# Side-chain changes in a nanobody against an Oxalobacteraceae response regulator domain

A phenylalanine near the end of a helix marked the site studied here on the target, a response regulatory domain-containing protein from Oxalobacteraceae. The binder was a 122-residue nanobody.

Target sequence: MPTILIAEDNLDAMESLTEVLRTEGYAVLAAQDGQVAIEIAKVFKPDVVLTDIDMPNLDGLSLCFQIKANADLANIPVVLLSGRLPIYQPEGVFDVIQKPMLIEEVLSSVRAAVRHSKTSRMESEICTS

Starting nanobody: QVQLQESGGGLVQAGGSLRLSCAKSGRPFSNYYMGWFRQAPGKEREFVAAIVMDTGLTNYADSVKGRFTILRDKGMNTAYLQMNSLEPEDTAVYYCAALDMSVSSYSESFFWGQGTQVTVSS

Predicted starting complex, target first:
């Protein structure tokens, strides 16, 4: 069962995203803080990180950079949710979804990220074994 | 004050089994995980297993997959680590950990137990 880590400080948005992703058959982990999200990722190694950009303390761009800077986590695709336009797609970001977002945009991006994560993990395991 | 009460360690022969437990007390956590890390002499502390207390989602280190099972009793805020087919390489101090996933202050979200010795003799 693919596991999605959601980083989102708004509880209503968090619950809505969690419900949508669980209905699609994903396991969901949730964090309201980017530093908490990093520690969850270290332990549970999610298949995808879905994060809002605008979070207090540690924003979604900073979260993405920290994930990519950690060798054990760098292969995990990060999908950003953005209320900013135009937004550049930083190196290492798998996808950016503009707000207001459609549920189908989120699901399409997460499906693609999950496929990418499975391929990347298989390639890494083959190289090390 | 959050406290993690650990039990269940000891000495066992290779191939044997032990069960560790860890009970959390103090302020309630609505969304958290519990787990174990271990540290053998002269080595760094390494992840063993973890469980999300609300959902039951688990993960294991590769070195223990198929031999160790992590379980929880959500109502008692307690996790258990069933360790089967123990090998001398499993000898370590095992530390229970809990992470409150619903707070934004990392320094107040992560808690450790005192550690319990597991010794596997050949």
């Amino acid at each position: 069962m693919p596991t999605i880590l959601i980083a989102e400080d708004n509880l209503d948005a968090m619950e809505s995203l969690t419900e949508v992703l669980r209905t699609e058959g994903y396991a969901v982990l949730a964090a309201q803080d980017g530093q908490v999200a990093i520690e969850i990722a270290k332990v549970f190694k999610p298949d995808v990180v879905l994060t809002d950009i605008d979070m207090p303390n540690l924003d979604g761009l900073s979260l993405c950079f920290q994930i990519k800077a950690n060798a054990d986590l760098a292969n995990i695709p990060v999908v950003l949710l953005s209320g900013r336009l135009p937004i550049y797609q930083p190196e290492g970001v798998f996808d950016v979804i503009q707000k207001p977002m459609l549920i189908e945009e989120v699901l399409s991006s997460v499906r693609a990220a999950v496929r990418h994560s499975k391929t990347s993990r298989m390639e890494s395991e083959i190289c090390t074994s | 004050q959050v406290q993690l009460q650990e039990s269940g360690g000891g000495l066992v022969q290779a191939g044997g089994s032990l069960r560790l437990s860890c009970a959390k007390s103090g302020r309630p956590f609505s969304n958290y995980y519990m787990g174990w890390f271990r540290q053998a002499p002269g080595k760094e502390r390494e992840f063993v297993a973890a469980i999300v207390m609300d959902t039951g989602l688990t993960n294991y280190a590769d070195s223990v997959k198929g031999r160790f099972t992590i379980l929880r009793d959500k109502g008692m805020n307690t996790a258990y680590l069933q360790m089967n087919s123990l090998e001398p390489e499993d000898t370590a101090v095992y530390y229970c950990a809990a992470l409150d996933m619903s707070v934004s202050s990392y320094s107040e979200s992560f808690f450790w137990g005192q550690g319990t010795q597991v010794t596997v003799s050949s």

Numbering runs sequentially along each chain, without an antibody scheme. All structures were computed, and every effect came from comparing predicted interfaces, with nothing measured.

Initially, the binder's Y33, A50, V52, L57 and N59 surrounded that phenylalanine, target F44. Framework residue F47 lay against target V43, while CDR3 reached further along the helix to I40, E39 and Q35. Each variant was built on and compared with the best design so far, called the reference.

## 1. L57K

The binder's L57, in CDR2, rested on target L29 and F44. The model suggested that L57K would greatly weaken binding, and the reference stood. No reliable complex emerged, so new contacts could not be assigned. A charged amine was probably ill suited to lie between two hydrophobic side chains.

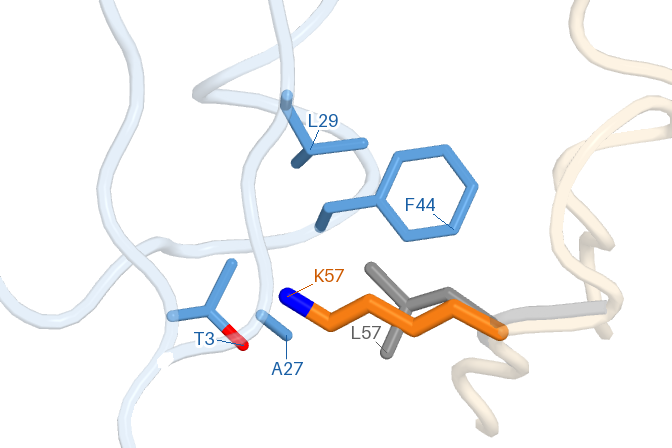
Binder L57K laid onto the reference pose near target L29 and F44, with the old side chain gray, the new one orange and target residues blue. Only one of the repeated predictions is pictured each time, with dashes for its possible hydrogen bonds; some don't hold up in repeat predictions, and the text doesn't count them.

## 2. M101L + S102R + V103A

In CDR3, M101 lay against target I40, while S102 grazed target Q32 and V103 grazed D33 and V36. The predicted consequence of the three changes was much worse binding, and they were discarded. The nanobody could not be placed with confidence. Branching at 101, added charge at 102 or lost bulk at 103 might each have contributed.

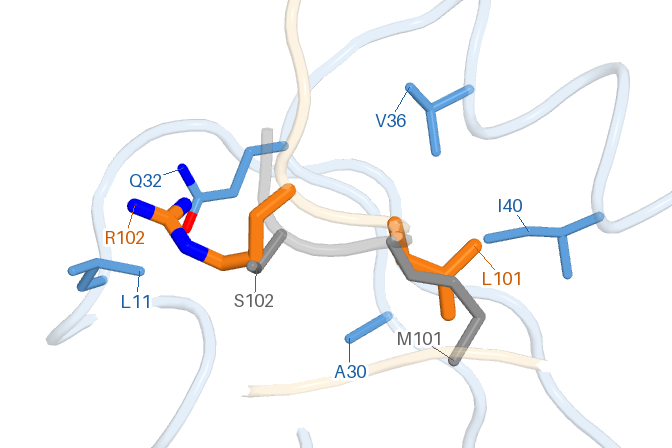
Binder M101L and S102R overlaid on the reference pose near target Q32, V36 and I40.

## 3. Y33V + L57W

The binder's Y33, in CDR1, contacted target V43 and F44, and its L57 contacted target L29 and F44. The computed effect of this pair was strongly unfavorable, leaving the reference unchanged. The binding geometry became uncertain. Shrinking one neighbor of target F44 while enlarging another plausibly spoiled the fit around its ring.

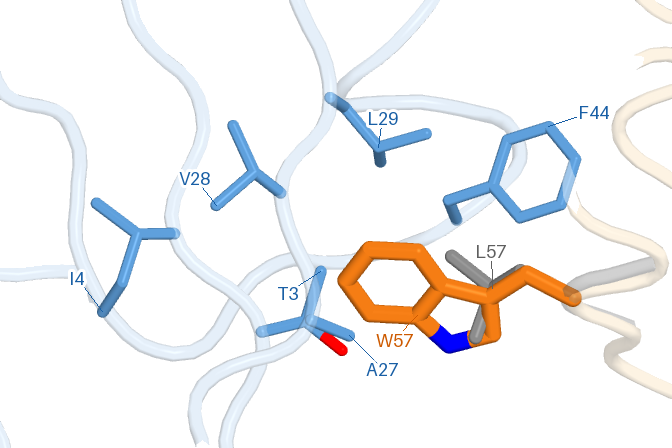
Binder L57W superimposed on the reference pose near target A27, L29 and F44.

## 4. Y33F

This change removed only the hydroxyl from the binder ring that lay on target V43 and F44. Given Y33F, the nanobody was predicted to bind far better, and this variant became the reference. F33 kept both contacts and added target I40, while the binder's L99 and F110 gained contact with target E39. The hydroxyl may have been costly to bury against this nonpolar surface.

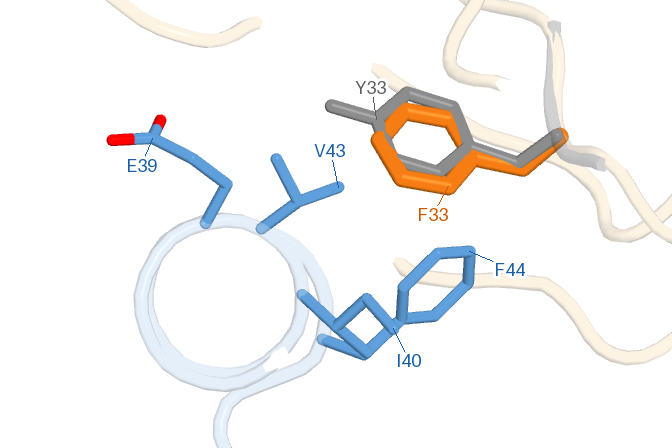
Binder Y33F with target E39, I40, V43 and F44.

## 5. M101L

The binder's M101, which lay on target I40, was replaced by leucine alone. Modelled binding dropped sharply, and methionine was retained. No dependable pose remained. Since both residues are hydrophobic, shape was the likely issue: flexible, unbranched methionine may fit where leucine cannot. This change could also have sufficed to explain variant 2.

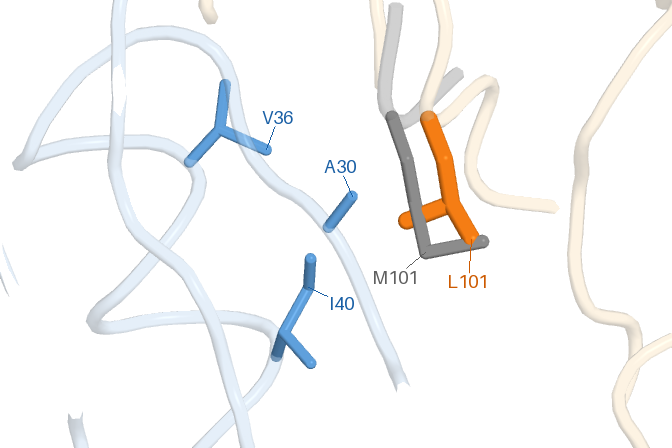
Binder M101L beside target A30, V36 and I40.

## 6. T58V + Y106L + F110A

In CDR2, T58 only brushed target F44. In CDR3, Y106 lay on target Q35 and E39 and hydrogen-bonded to the latter, which the binder's F110 also touched. Together the changes were expected to leave affinity about the same, and they were not adopted.

V58 still brushed target F44, L106 kept only Q35, and A110 made no lasting contact. The binder's M101 gained target L29. The lost contacts with target E39 thus seemed dispensable here, although gains could have offset losses.

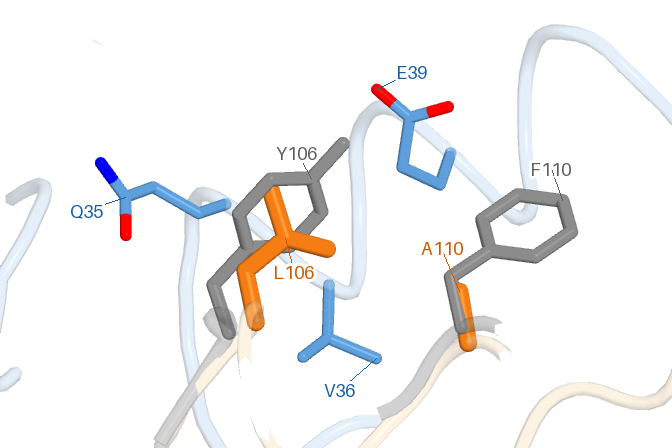
Binder Y106L and F110A with target Q35, V36 and E39.

## 7. N31F + S105R

N31 in CDR1 made glancing contact with target A30, as did S105 in CDR3 with target D33 and N57. The prediction for this pair was much weaker binding, so the reference was kept.

F31 settled on target A30, but R105 merely grazed target D33, without a salt bridge. The binder's L99 shifted from target E39 to I40, and its F33 lost I40. Binder M101 and S104 gained target L29 and Q32, respectively, but S104 lost its backbone hydrogen bond to target N57. This rearrangement may have cost more than the added packing supplied.

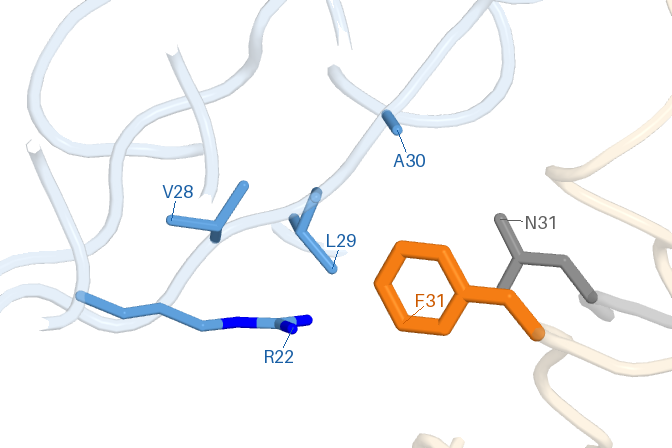
Binder N31F near target R22, L29 and A30.

## 8. V52P + M101R + V103S

V52 in CDR2 contacted target F44, M101 contacted target I40, and V103 skimmed target Q32, D33 and V36. In the model, binding worsened greatly with these changes, and none was kept. No credible pose was found. Arginine beside hydrophobic target I40 was one suspect, although proline might also have distorted CDR2.

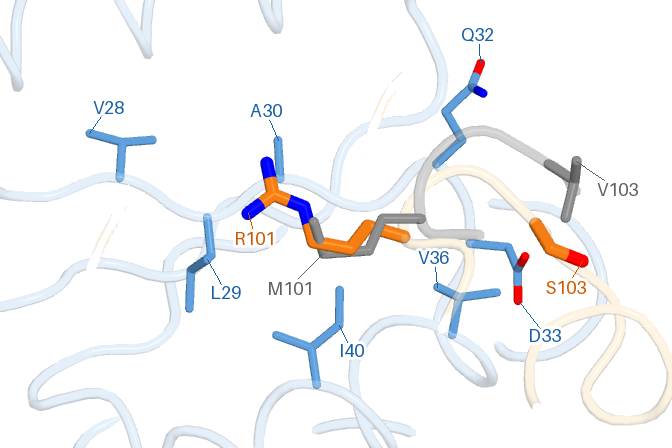
Binder M101R and V103S laid onto the reference pose near target Q32, D33, V36 and I40.

## 9. N59R + L99F + S104T

N59 in CDR2 touched target F44 and hydrogen-bonded to the backbone of V43. In CDR3, L99 touched target E39, and S104 made a backbone hydrogen bond to target N57. The combined effect was computed to be favorable, and the variant became the reference.

R59 kept the earlier interactions and added packing on target V43 and K45, though close to the lysine's like charge. F99 spanned target V36, E39 and I40, and T104 added target Q32 while keeping its hydrogen bond. Binder F33 lost target I40, and binder F110 lost E39. Broader coverage of the helix by F99 was a plausible, but not isolated, source of the gain.

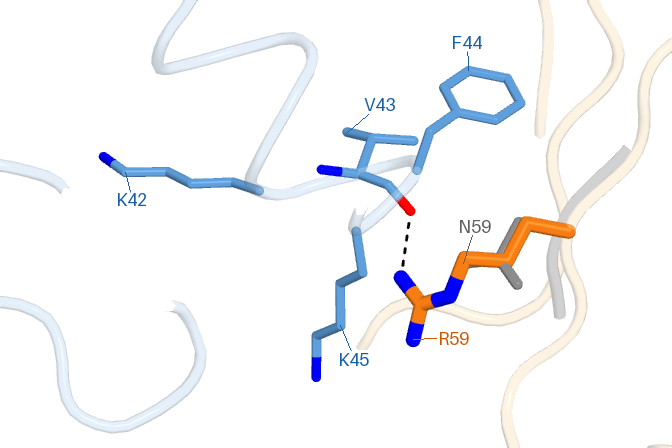
Binder N59R with target K42, V43, F44 and K45.

## 10. N31M + M101L

The binder's N31 lay at the edge of target A30, and its M101 on target I40. With both replaced, the nanobody was predicted to bind far worse, and the reference stood. Its placement was unresolved. Variant 5 pointed to leucine at 101 as the likely cause, leaving the effect of N31M unknown.

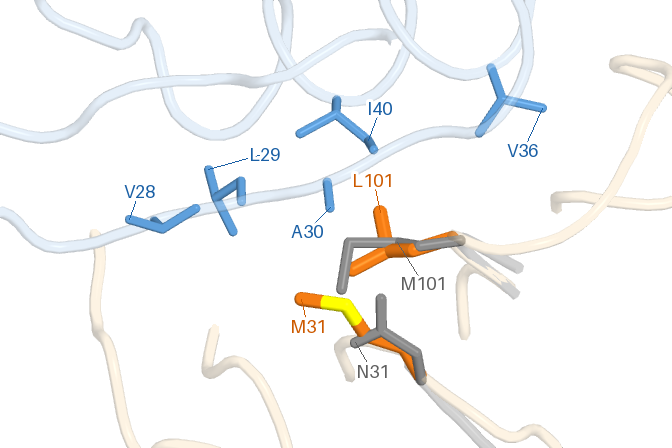
Binder N31M and M101L overlaid on the reference pose near target A30, V36 and I40.

## 11. D100S + S102L + Y106F

In CDR3, D100 grazed target V36, S102 made a backbone hydrogen bond to target Q32, and Y106 lay on target Q35 and E39. Modelled binding fell with these changes, which were set aside. S100 and F106 kept their predecessors' contacts, whereas L102 lost the hydrogen bond and met target M14, A30 and A31. The bulkier leucine may have displaced the loop, though its role was not tested separately.

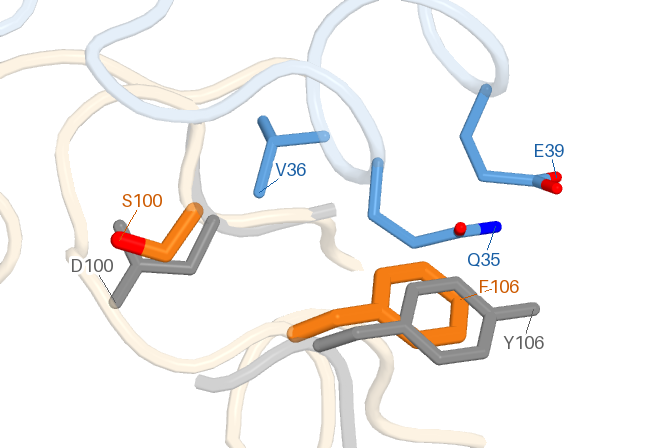
Binder D100S and Y106F with target Q35, V36 and E39.

## 12. R59N + Y106I

The binder's R59 hydrogen-bonded to target V43 and touched V43, F44 and K45, while its Y106 lay on target Q35 and E39. The two changes were expected to raise affinity, and both entered the reference.

N59 kept the hydrogen bond and the contact with target F44, without placing a positive charge near K45. I106 held target Q35 and E39 and added V36. Relief of repulsion, a closer nonpolar fit, or both could have accounted for the improvement.

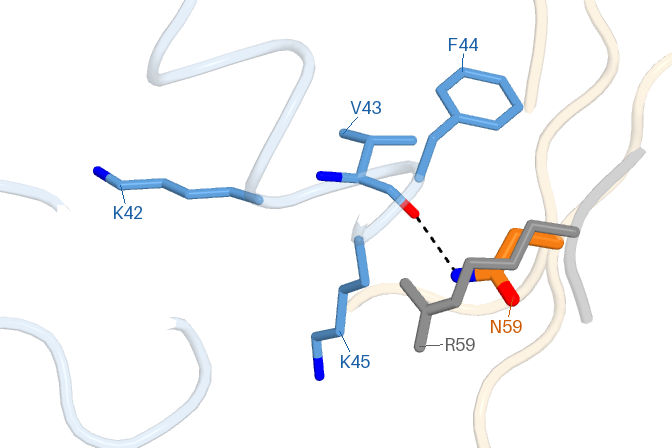
Binder R59N with target K42, V43, F44 and K45.

## 13. F99I

The ring of the binder's F99 covered target V36, E39 and I40. The model indicated that F99I would severely weaken binding, so phenylalanine stayed. No trustworthy pose was obtained. The smaller, β-branched isoleucine probably could not bridge the same stretch of helix.

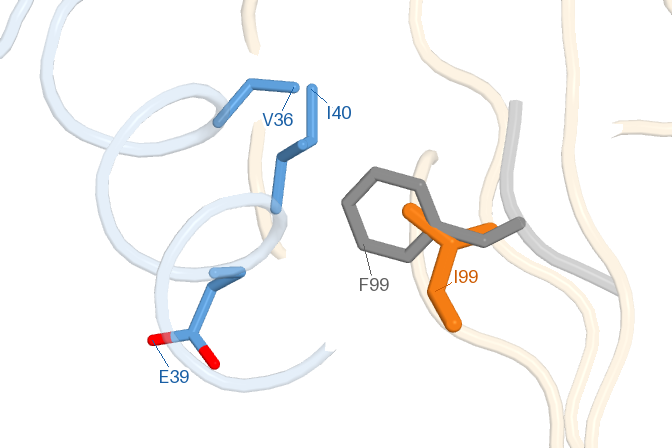
Binder F99I beside target V36, E39 and I40.

## 14. N59I + F99L + S102E

The binder's N59 hydrogen-bonded to target V43 and touched F44, its F99 covered target V36, E39 and I40, and its S102 brushed target Q32. Much worse binding was the predicted result, and the changes were dropped. The model settled on no firm arrangement. Isoleucine could not supply a side-chain hydrogen bond, leucine offered less surface, and glutamate added charge near acidic target D33; any might have mattered.

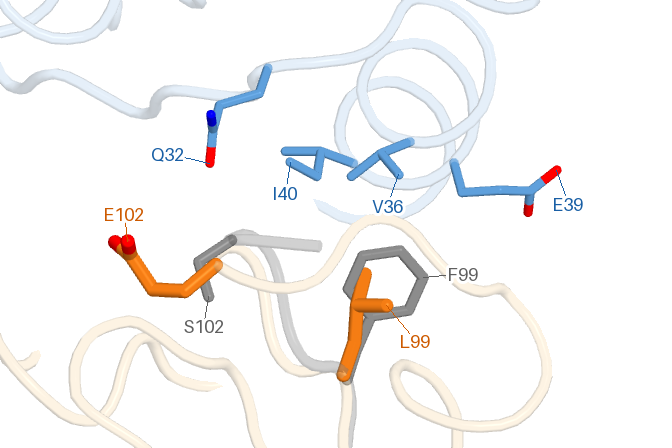
Binder F99L and S102E superimposed on the reference pose near target Q32, V36, E39 and I40.

## 15. F99R

This change replaced the binder ring lying across target V36, E39 and I40 with a positively charged side chain. Its computed effect was strongly unfavorable, and the reference was retained. R99 formed a salt bridge with target E39 but lost the ring's packing, and binder I106 lost target V36 and E39. An exposed ion pair apparently could not replace that nonpolar coverage.

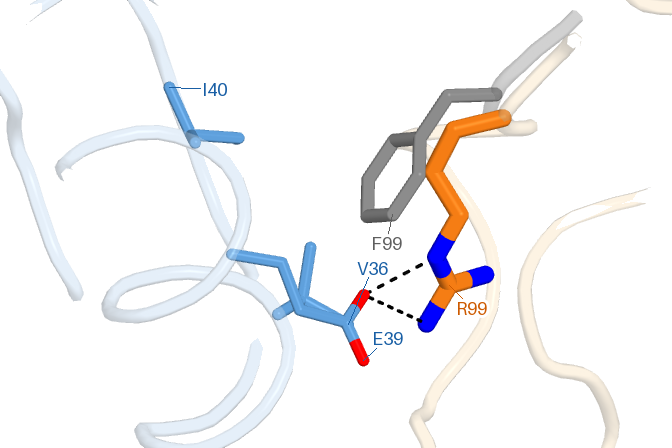
Binder F99R with target V36, E39 and I40.

## 16. F33Y + F99L + I106Y

These changes restored three starting residues. Binder F33 had contacted target V43 and F44, F99 had covered V36, E39 and I40, and I106 had touched Q35, V36 and E39. So altered, the nanobody was predicted to bind far worse, and the variant was not kept.

Y33 and Y106 reached the same target residues as before, but L99 held only I40. Reduced coverage at 99 and the returning hydroxyl at 33 probably both contributed, consistent with variants 13 and 4.

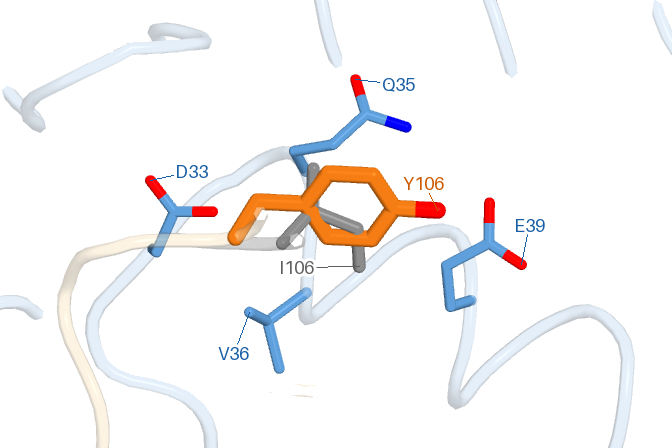
Binder I106Y with target D33, Q35, V36 and E39.

## Final design and preferences of the site

The best design was variant 12, carrying Y33F + L99F + S104T + Y106I. Its interface was modelled confidently, and its predicted binding far exceeded that of the starting nanobody.

Final nanobody: QVQLQESGGGLVQAGGSLRLSCAKSGRPFSNYFMGWFRQAPGKEREFVAAIVMDTGLTNYADSVKGRFTILRDKGMNTAYLQMNSLEPEDTAVYYCAAFDMSVTSISESFFWGQGTQVTVSS

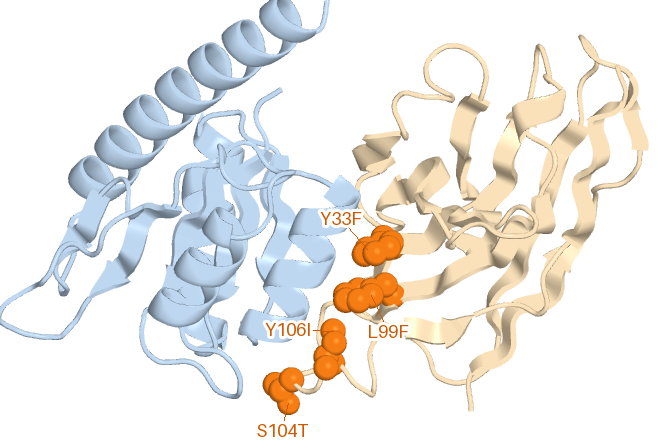
The final complex, with the target pale blue, the binder pale orange and side chains that differ from the start as orange spheres.

The predictions favored nonpolar coverage of target V36, I40, V43 and F44. The clearest binder preferences were phenylalanine over tyrosine at 33, phenylalanine over isoleucine or arginine at 99, and methionine over leucine at 101. L57 suited the surface formed by target L29 and F44, alongside the binder's F47, A50 and V52, of which the first two were never varied.

Support for N59, T104 and I106 came only from combined changes. These binder residues offered, respectively, a neutral hydrogen bond to the backbone of target V43, a small side chain on target Q32 with a backbone bond to N57, and compact packing on target Q35, V36 and E39.

The predictions argued against positive charge at binder positions 57 and 99 and, less firmly, against bulky or charged residues at 102. Above all, they favored keeping well-fitted hydrophobic packing on the helix, even where giving it up offered a salt bridge to target E39.